Target, plasmid stabilization protein: MIAYLTAEAESDLEQLGDYIAQDNPSRALSFVLELHDKCLSLADAPLGFPLVARFEHHGIRRRPHGNYLIFYRIDAERVNVVHILHGSMEYTHLLFEE

Starting nanobody (VHH), numbered sequentially along the chain: QLQLVESGGGLVQPGGSLRLSCEASGFISDYNDYGWYRQAPGKQRELVAFIGAGGLALYADSVKGRFTISRDNAKNTVYLQMNSLRPEDTAIYYCATTLPGKSILNEDEVYWGKGTPVTVSS

Predicted starting complex, target first:
Amino acid sequence: MIAYLTAEAESDLEQLGDYIAQDNPSRALSFVLELHDKCLSLADAPLGFPLVARFEHHGIRRRPHGNYLIFYRIDAERVNVVHILHGSMEYTHLLFEE
Amino acid sequence: QLQLVESGGGLVQPGGSLRLSCEASGFISDYNDYGWYRQAPGKQRELVAFIGAGGLALYADSVKGRFTISRDNAKNTVYLQMNSLRPEDTAIYYCATTLPGKSILNEDEVYWGKGTPVTVSS
């Protein structure tokens, strides 16, 4: 099984990297790459993290890393990372079309 | 058995450009991630550019806007286009790759090229 990032998730990584670099430029690249590695490692244990509570029927799971949350779903034989968002965001509207 | 061969380094004046190439051979696939590291004399090796299997390109802040990483999977080759070069860019540049699912940041899990020297000097 292989993990992929959607275009939206790749954009999230670029944006959060730019955000972190404003205050901590020496850490921004390494942290974005830690998140990227956590995304790819989901292929090893795709069921290892819980579904988003109250929205389980959407099939989106949530993996924390630092102050960020990795949102992904399992589609056939691949893990698709759909978003990577700061944990303080109101992400249910973004993820679940409200 | 996995091998990386860098080329394209050399001597260039400040403000100049170089294009580094890294050709991979052996057990390699479209799912490998690549990076360019550099090491200046007396300094720690640092990652300056990353390109993922999906095409995500990321850069150290010190080179953002000047360097562009790209890949050609048909040729198993990764490029680093370096523009607006500065004396502080002087270093040995190393191509690096990992097997799928491994971290480019974990240097013990990285396959390294031999390096190609870049000197930026007036």

All structures and effects described here are computed, not measured by experiment.

## Trial 1: position 57

A to K at position 57 on the binder: predicted binding is up on the starting design. Both versions of this CDR2 residue only graze target E14. Nearby, the backbone of binder G54, G55 and L56 gains hydrogen bonds to target E10, while binder Y31, L47 and F50 lose some packing. No new salt bridge forms, but a positive charge may suit this acidic patch. This variant becomes the current lead.

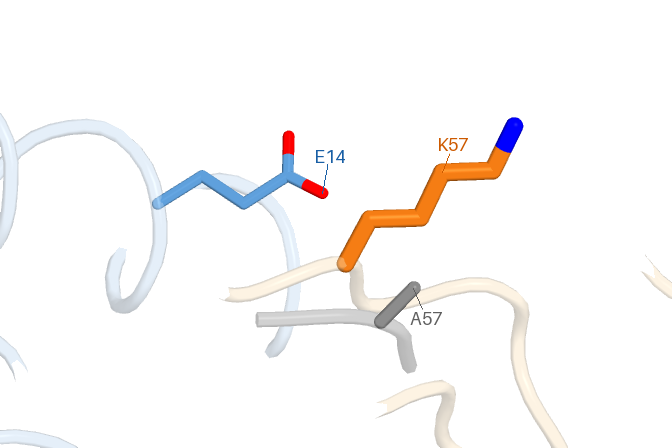
A to K at position 57 beside target E14, with the old side chain gray, the new one orange and target residues blue. The close-ups each come from a single predicted structure, whose polar contacts are dashed; only those that persist from model to model count as bonds in the text.

## Trial 2: positions 50 and 56

If F to R at position 50 and L to I at position 56 are introduced, the predicted verdict is severe impairment. In the current lead, these CDR2 residues rest against helical parts of the target, F50 on L33 and L56 on E10, L13 and E14. The variant cannot be placed reliably. A charge beside target L33 is plausibly costly, but this trial does not separate the replacements.

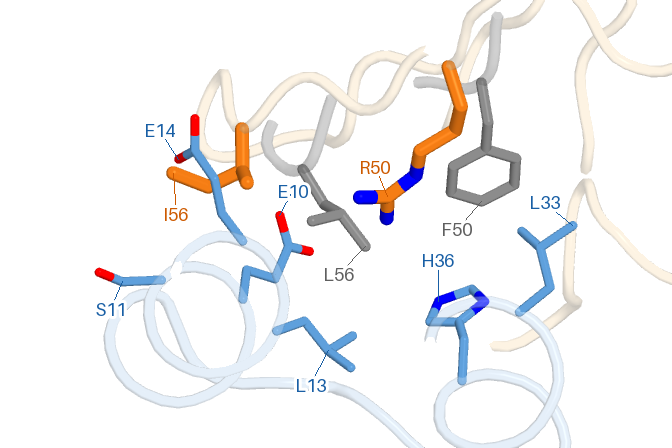
F to R at position 50 and L to I at position 56, with target E10, L13, E14, L33 and H36.

## Trial 3: position 55

G to R at position 55 is called better in the prediction. This CDR2 position keeps its backbone hydrogen bond to target E10, though binder G54 and L56 lose theirs. Binder L47 now meets target L33, and binder F50 regains target H36. The arginine side chain has no steady partner, so the benefit may be indirect. The replacement is carried forward.

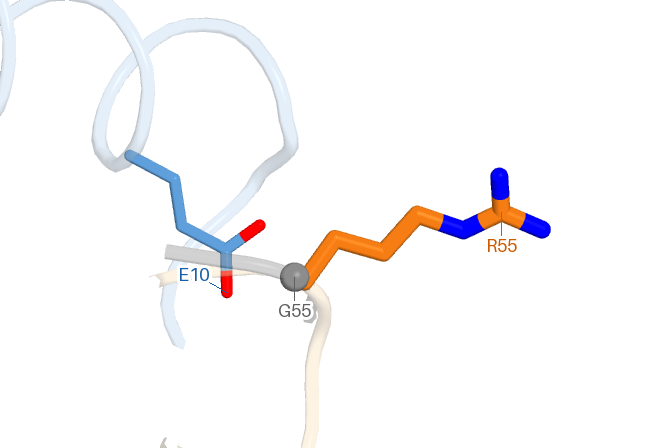
G to R at position 55, with target E10.

## Trial 4: position 58

With L to V at position 58, the binder is expected to bind the target far less readily. L58, in CDR2, lies across a hydrophobic helix face made of target L29, V32 and L33. The shorter valine reaches L29 and V32 but misses L33, and binder L47 loses that residue too. Reach appears to matter here as well as hydrophobicity.

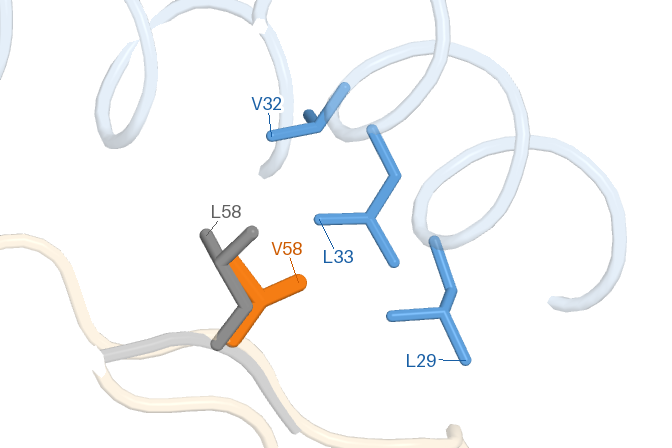
L to V at position 58, with target L29, V32 and L33.

## Trial 5: positions 103 and 108

S to G at position 103 and D to G at position 108 on the binder: computed binding is up on the current lead. In CDR3, S103 gives up its hydrogen bond and packing with target D37, but the backbone of binder I104 bonds to D37 instead, and binder K102 gains a salt bridge to target D44. Binder Y31 regains target I2, while binder L56 stops packing against target E10.

Glycine may let the loop settle differently. Position 108 has no lasting contact before or after, yet neither replacement can be credited alone. Both are kept.

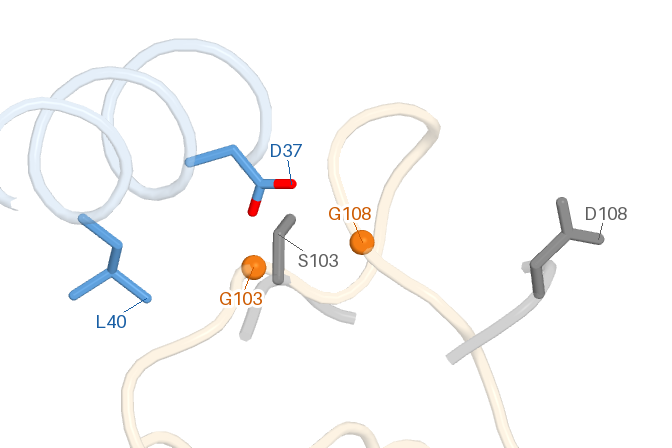
S to G at position 103 and D to G at position 108, with target D37 and L40.

## Trial 6: positions 58 and 102

If L to F at position 58 and K to H at position 102 are introduced, the modelled verdict is a large impairment. The phenylalanine keeps target V32 but leaves L29 and L33 for L13 and E14. The histidine loses the salt bridge to target D44 and only brushes L40. Binder L56 also exchanges target H36 for E10 and E14. Either the redirected packing or the missing charge could be responsible.

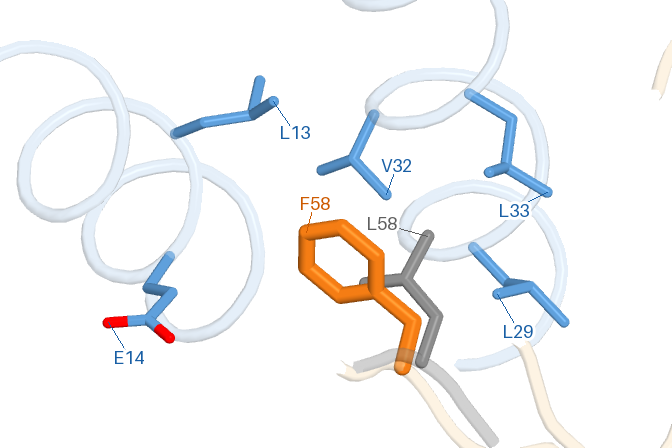
L to F at position 58, with target L13, E14, L29, V32 and L33.

## Trial 7: position 55

For R to G at position 55, the computed call is worse. The backbone hydrogen bond to target E10 disappears, leaving glycine without a stable contact. Glycine can make that bond, as it does in trial 1, so its flexibility may be a liability only in some surroundings. The current lead keeps R55.

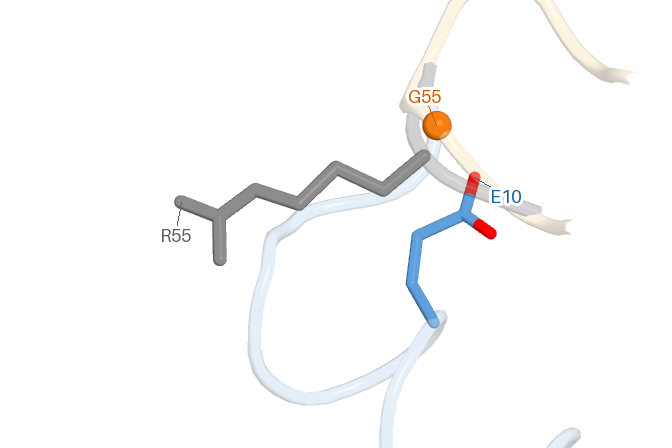
R to G at position 55, with target E10.

## Trial 8: positions 54, 102 and 105

Given G to S at position 54, K to V at position 102 and L to I at position 105, the binder is predicted to bind far less readily. Beforehand, binder G54 skims target E10, binder K102 pairs with target D44, and binder L105 lies against target L33, E34 and D37, with a backbone hydrogen bond to D37. No dependable complex emerges for the variant. Valine cannot form a salt bridge and isoleucine branches closer to the backbone, but each replacement's share is unknown.

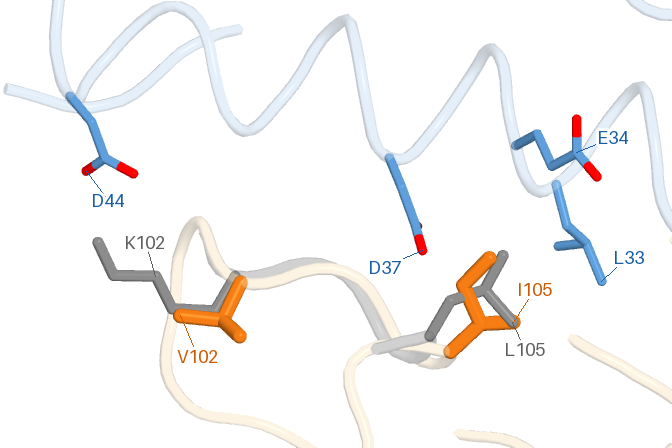
L to I at position 105 and K to V at position 102, with target L33, E34, D37 and D44.

## Trial 9: positions 54, 55 and 103

G to Y at position 54, R to G at position 55 and G to S at position 103 on the binder: predicted binding goes up. Where G54 hardly reaches the target, Y54 spreads over its L5, T6, A7 and E10. The binder backbone from A53 through L56 now hydrogen bonds to target E10, and S103 recovers its bond and packing with target D37.

In exchange, packing against target I2 and H36 is lost, and binder D33 comes close to the like-charged target E10. The tyrosine may steady CDR2 enough to make R55 unnecessary, though it is not isolated here. All three replacements enter the current lead.

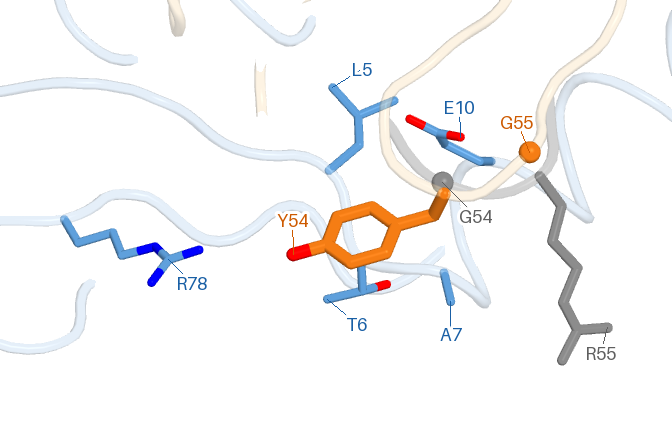
G to Y at position 54 and R to G at position 55, with the old binder laid onto the new pose, near target L5, T6, A7, E10 and R78.

## Trial 10: position 56

If L to K at position 56 is introduced, the expected result is severely impaired binding. Leucine bonds to target E10 through its backbone and fits against E10, L13 and E14. With lysine, no trustworthy pose is found. Despite the acidic neighbours, the site seems to need a nonpolar group against target L13 and the glutamates' carbon chains.

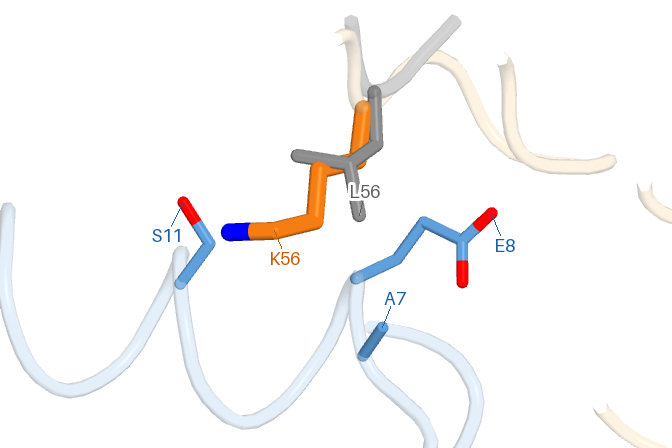
L to K at position 56, with the old binder laid onto the new pose, near target A7, E8 and S11.

## Trial 11: positions 33 and 50

D to L at position 33 with F to T at position 50 is called far worse in the prediction. The leucine, in CDR1, removes the negative charge near target E10 and contacts target H36. The small threonine, however, scarcely reaches target L33, where the F50 ring rests in the current lead. Packing against target L5 and D37 also falls away. Losing the ring may outweigh any relief from repulsion, but the replacements are tested together.

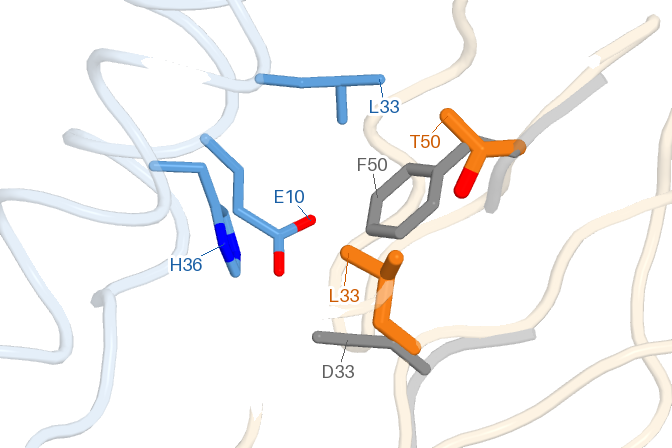
D to L at position 33 and F to T at position 50, with target E10, L33 and H36.

## Trial 12: position 101

With G to Q at position 101, the modelled binder takes hold of the target far less readily. This CDR3 glycine sits lightly by target I2, A3 and L40. Glutamine packs against I2 and hydrogen bonds to the A3 backbone, and some packing is gained elsewhere. However, binder Y31 leaves target Y4, and binder A53 loses its bond to target E10. These mixed changes do not explain so large a drop.

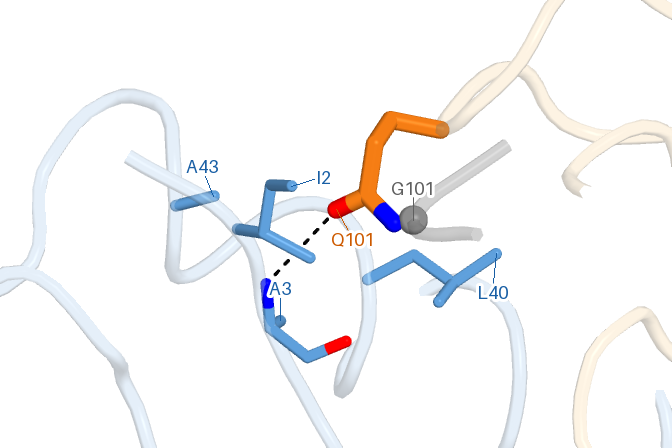
G to Q at position 101, with target I2, A3, L40 and A43.

## Trial 13: positions 33, 52 and 56

D to H at position 33, G to N at position 52 and L to K at position 56 on the binder: predicted binding is sharply down. All three original residues lie near target E10, and the variant has no well-defined placement. Lysine at 56 has the same effect alone in trial 10, so little can be inferred about the other two.

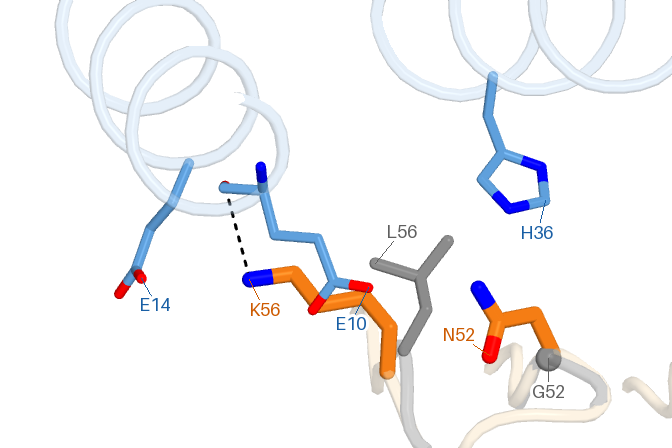
L to K at position 56 and G to N at position 52, with the old binder laid onto the new pose, near target E10, E14 and H36.

## Trial 14: position 56

If L to P at position 56 is introduced, the computed verdict is major impairment, with no reliable pose. Proline lacks the backbone NH that leucine can offer target E10, and its compact ring is unlikely to reproduce leucine's packing against target L13 and E14. It may also distort the CDR2 turn.

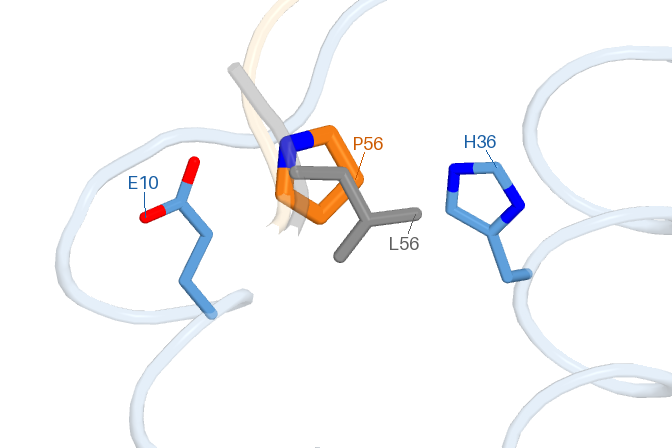
L to P at position 56, with the old binder laid onto the new pose, near target E10 and H36.

## Trial 15: position 54

For Y to L at position 54, the predicted call is far worse. Tyrosine covers target L5, T6, A7 and E10, whereas leucine meets only target Y4. Binder positions 53, 54 and 55 lose their backbone bonds to target E10, and renewed packing against target H36 does not compensate. This suggests that the broad ring both covers surface and holds the loop around the glutamate.

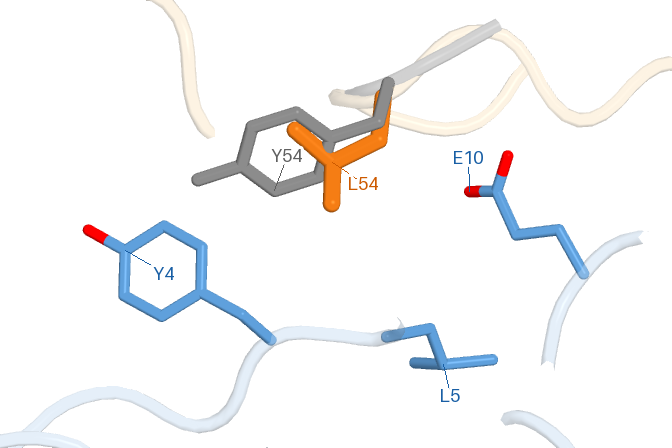
Y to L at position 54, with the old binder laid onto the new pose, near target Y4, L5 and E10.

## Trial 16: positions 33 and 100

Carrying D to N at position 33 and P to H at position 100, the binder is expected to bind much less readily. Asparagine removes the like charge near target E10 and makes only glancing contact. In CDR3, histidine lies against target I2 in place of proline's contact with target Y4. Binder L47 and L105 lose their packing with target L29 and D37, respectively. Proline's rigidity may help shape CDR3, but the cause is not isolated.

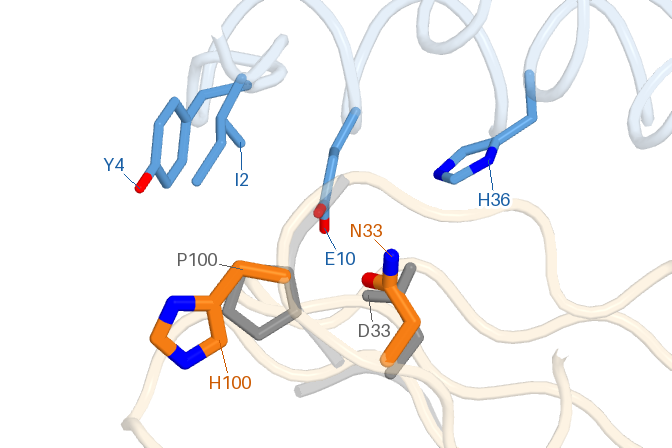
P to H at position 100 and D to N at position 33, with target I2, Y4, E10 and H36.

## Trial 17: positions 101 and 105

G to R at position 101 and L to I at position 105 on the binder: modelled binding is far below the current lead's. Arginine gains a salt bridge to target D37 and leans on target L40, but isoleucine loses leucine's hold on target L33 and D37. Binder F50 also leaves target L33, and the salt bridge from binder K64 to target D18 breaks. The new charge pair apparently cannot offset these losses, whichever replacement causes them.

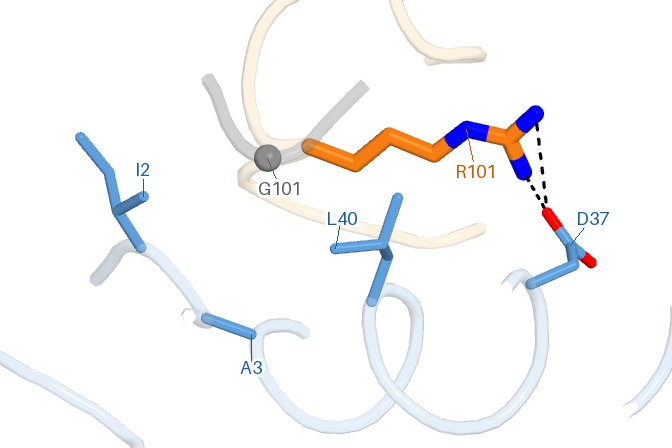
G to R at position 101, with target I2, A3, D37 and L40.

## Trial 18: position 53

If A to Y at position 53 is introduced, the predicted verdict is improvement. This CDR2 position keeps its backbone bond to target E10, and the tyrosine adds a hydrogen bond to the backbone of target L5, in a strand. Its length probably lets the hydroxyl reach a partner without disturbing other contacts. The replacement joins the current lead.

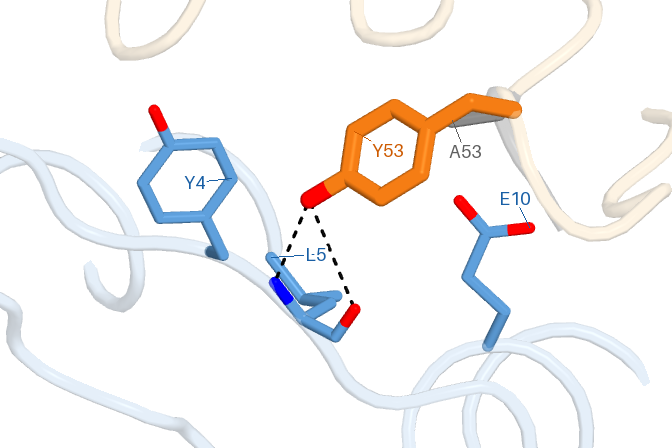
A to Y at position 53, with target Y4, L5 and E10.

## Trial 19: position 50

F to R at position 50 is computed to be far worse. Phenylalanine sits against target L33, and with arginine the complex cannot be modelled with confidence. A flexible, charged side chain is probably a poor match for that nonpolar surface. This replacement could by itself account for trial 2, leaving the effect of isoleucine at 56 unresolved.

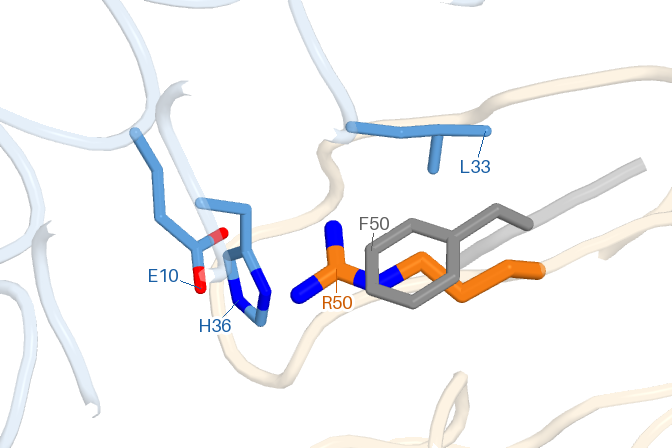
F to R at position 50, with target E10, L33 and H36.

## What the target wants

The best design comes from trial 18 and is predicted to bind far better than the start, with a confidently modelled interface. It carries A to Y at position 53, G to Y at position 54, A to K at position 57 and D to G at position 108. Positions 55 and 103 are back to their starting residues.

Final sequence: QLQLVESGGGLVQPGGSLRLSCEASGFISDYNDYGWYRQAPGKQRELVAFIGYYGLKLYADSVKGRFTISRDNAKNTVYLQMNSLRPEDTAIYYCATTLPGKSILNEGEVYWGKGTPVTVSS

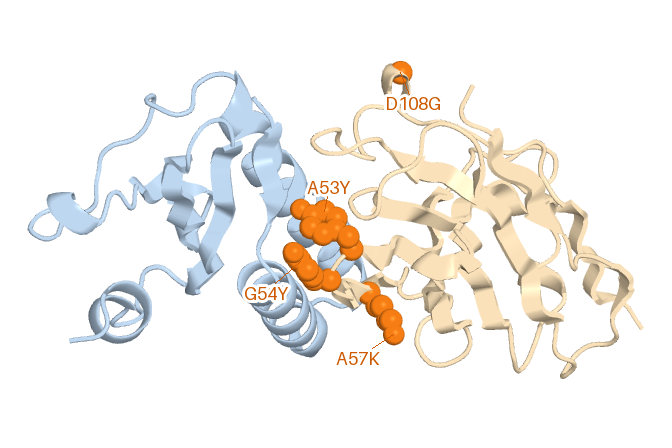
The whole final complex, with the target pale blue, the binder pale orange and side chains that differ from the start as orange spheres.

The predictions favor a CDR2 whose backbone, from position 53 to 56, hydrogen bonds to target E10. Tyrosines at 53 and 54 extend that grip to target L5 through A7, leucine at 56 fits against target L13, and lysine suits position 57, whose backbone bonds to target E14.

They also favor well-fitted hydrophobic side chains over target L29, V32 and L33, supplied by binder L47, F50, L58 and L105. Around these, binder S103 bonds to target D37 and binder Y31 rests on target Y4, while framework residues K64 and D61 meet target D18 and P25, respectively.

The predictions argue against positive charge at 50 or 56, proline at 56, valine at 58 and leucine at 54. Both variants that enlarge G101 fare badly, as do both with isoleucine at 105, though only glutamine at 101 is tested alone. Binder D33 looks unfavorable beside target E10, yet every variant replacing it falls well behind, always with other replacements present. A new contact is best judged by whether the existing hold on target E10 and L33 survives it.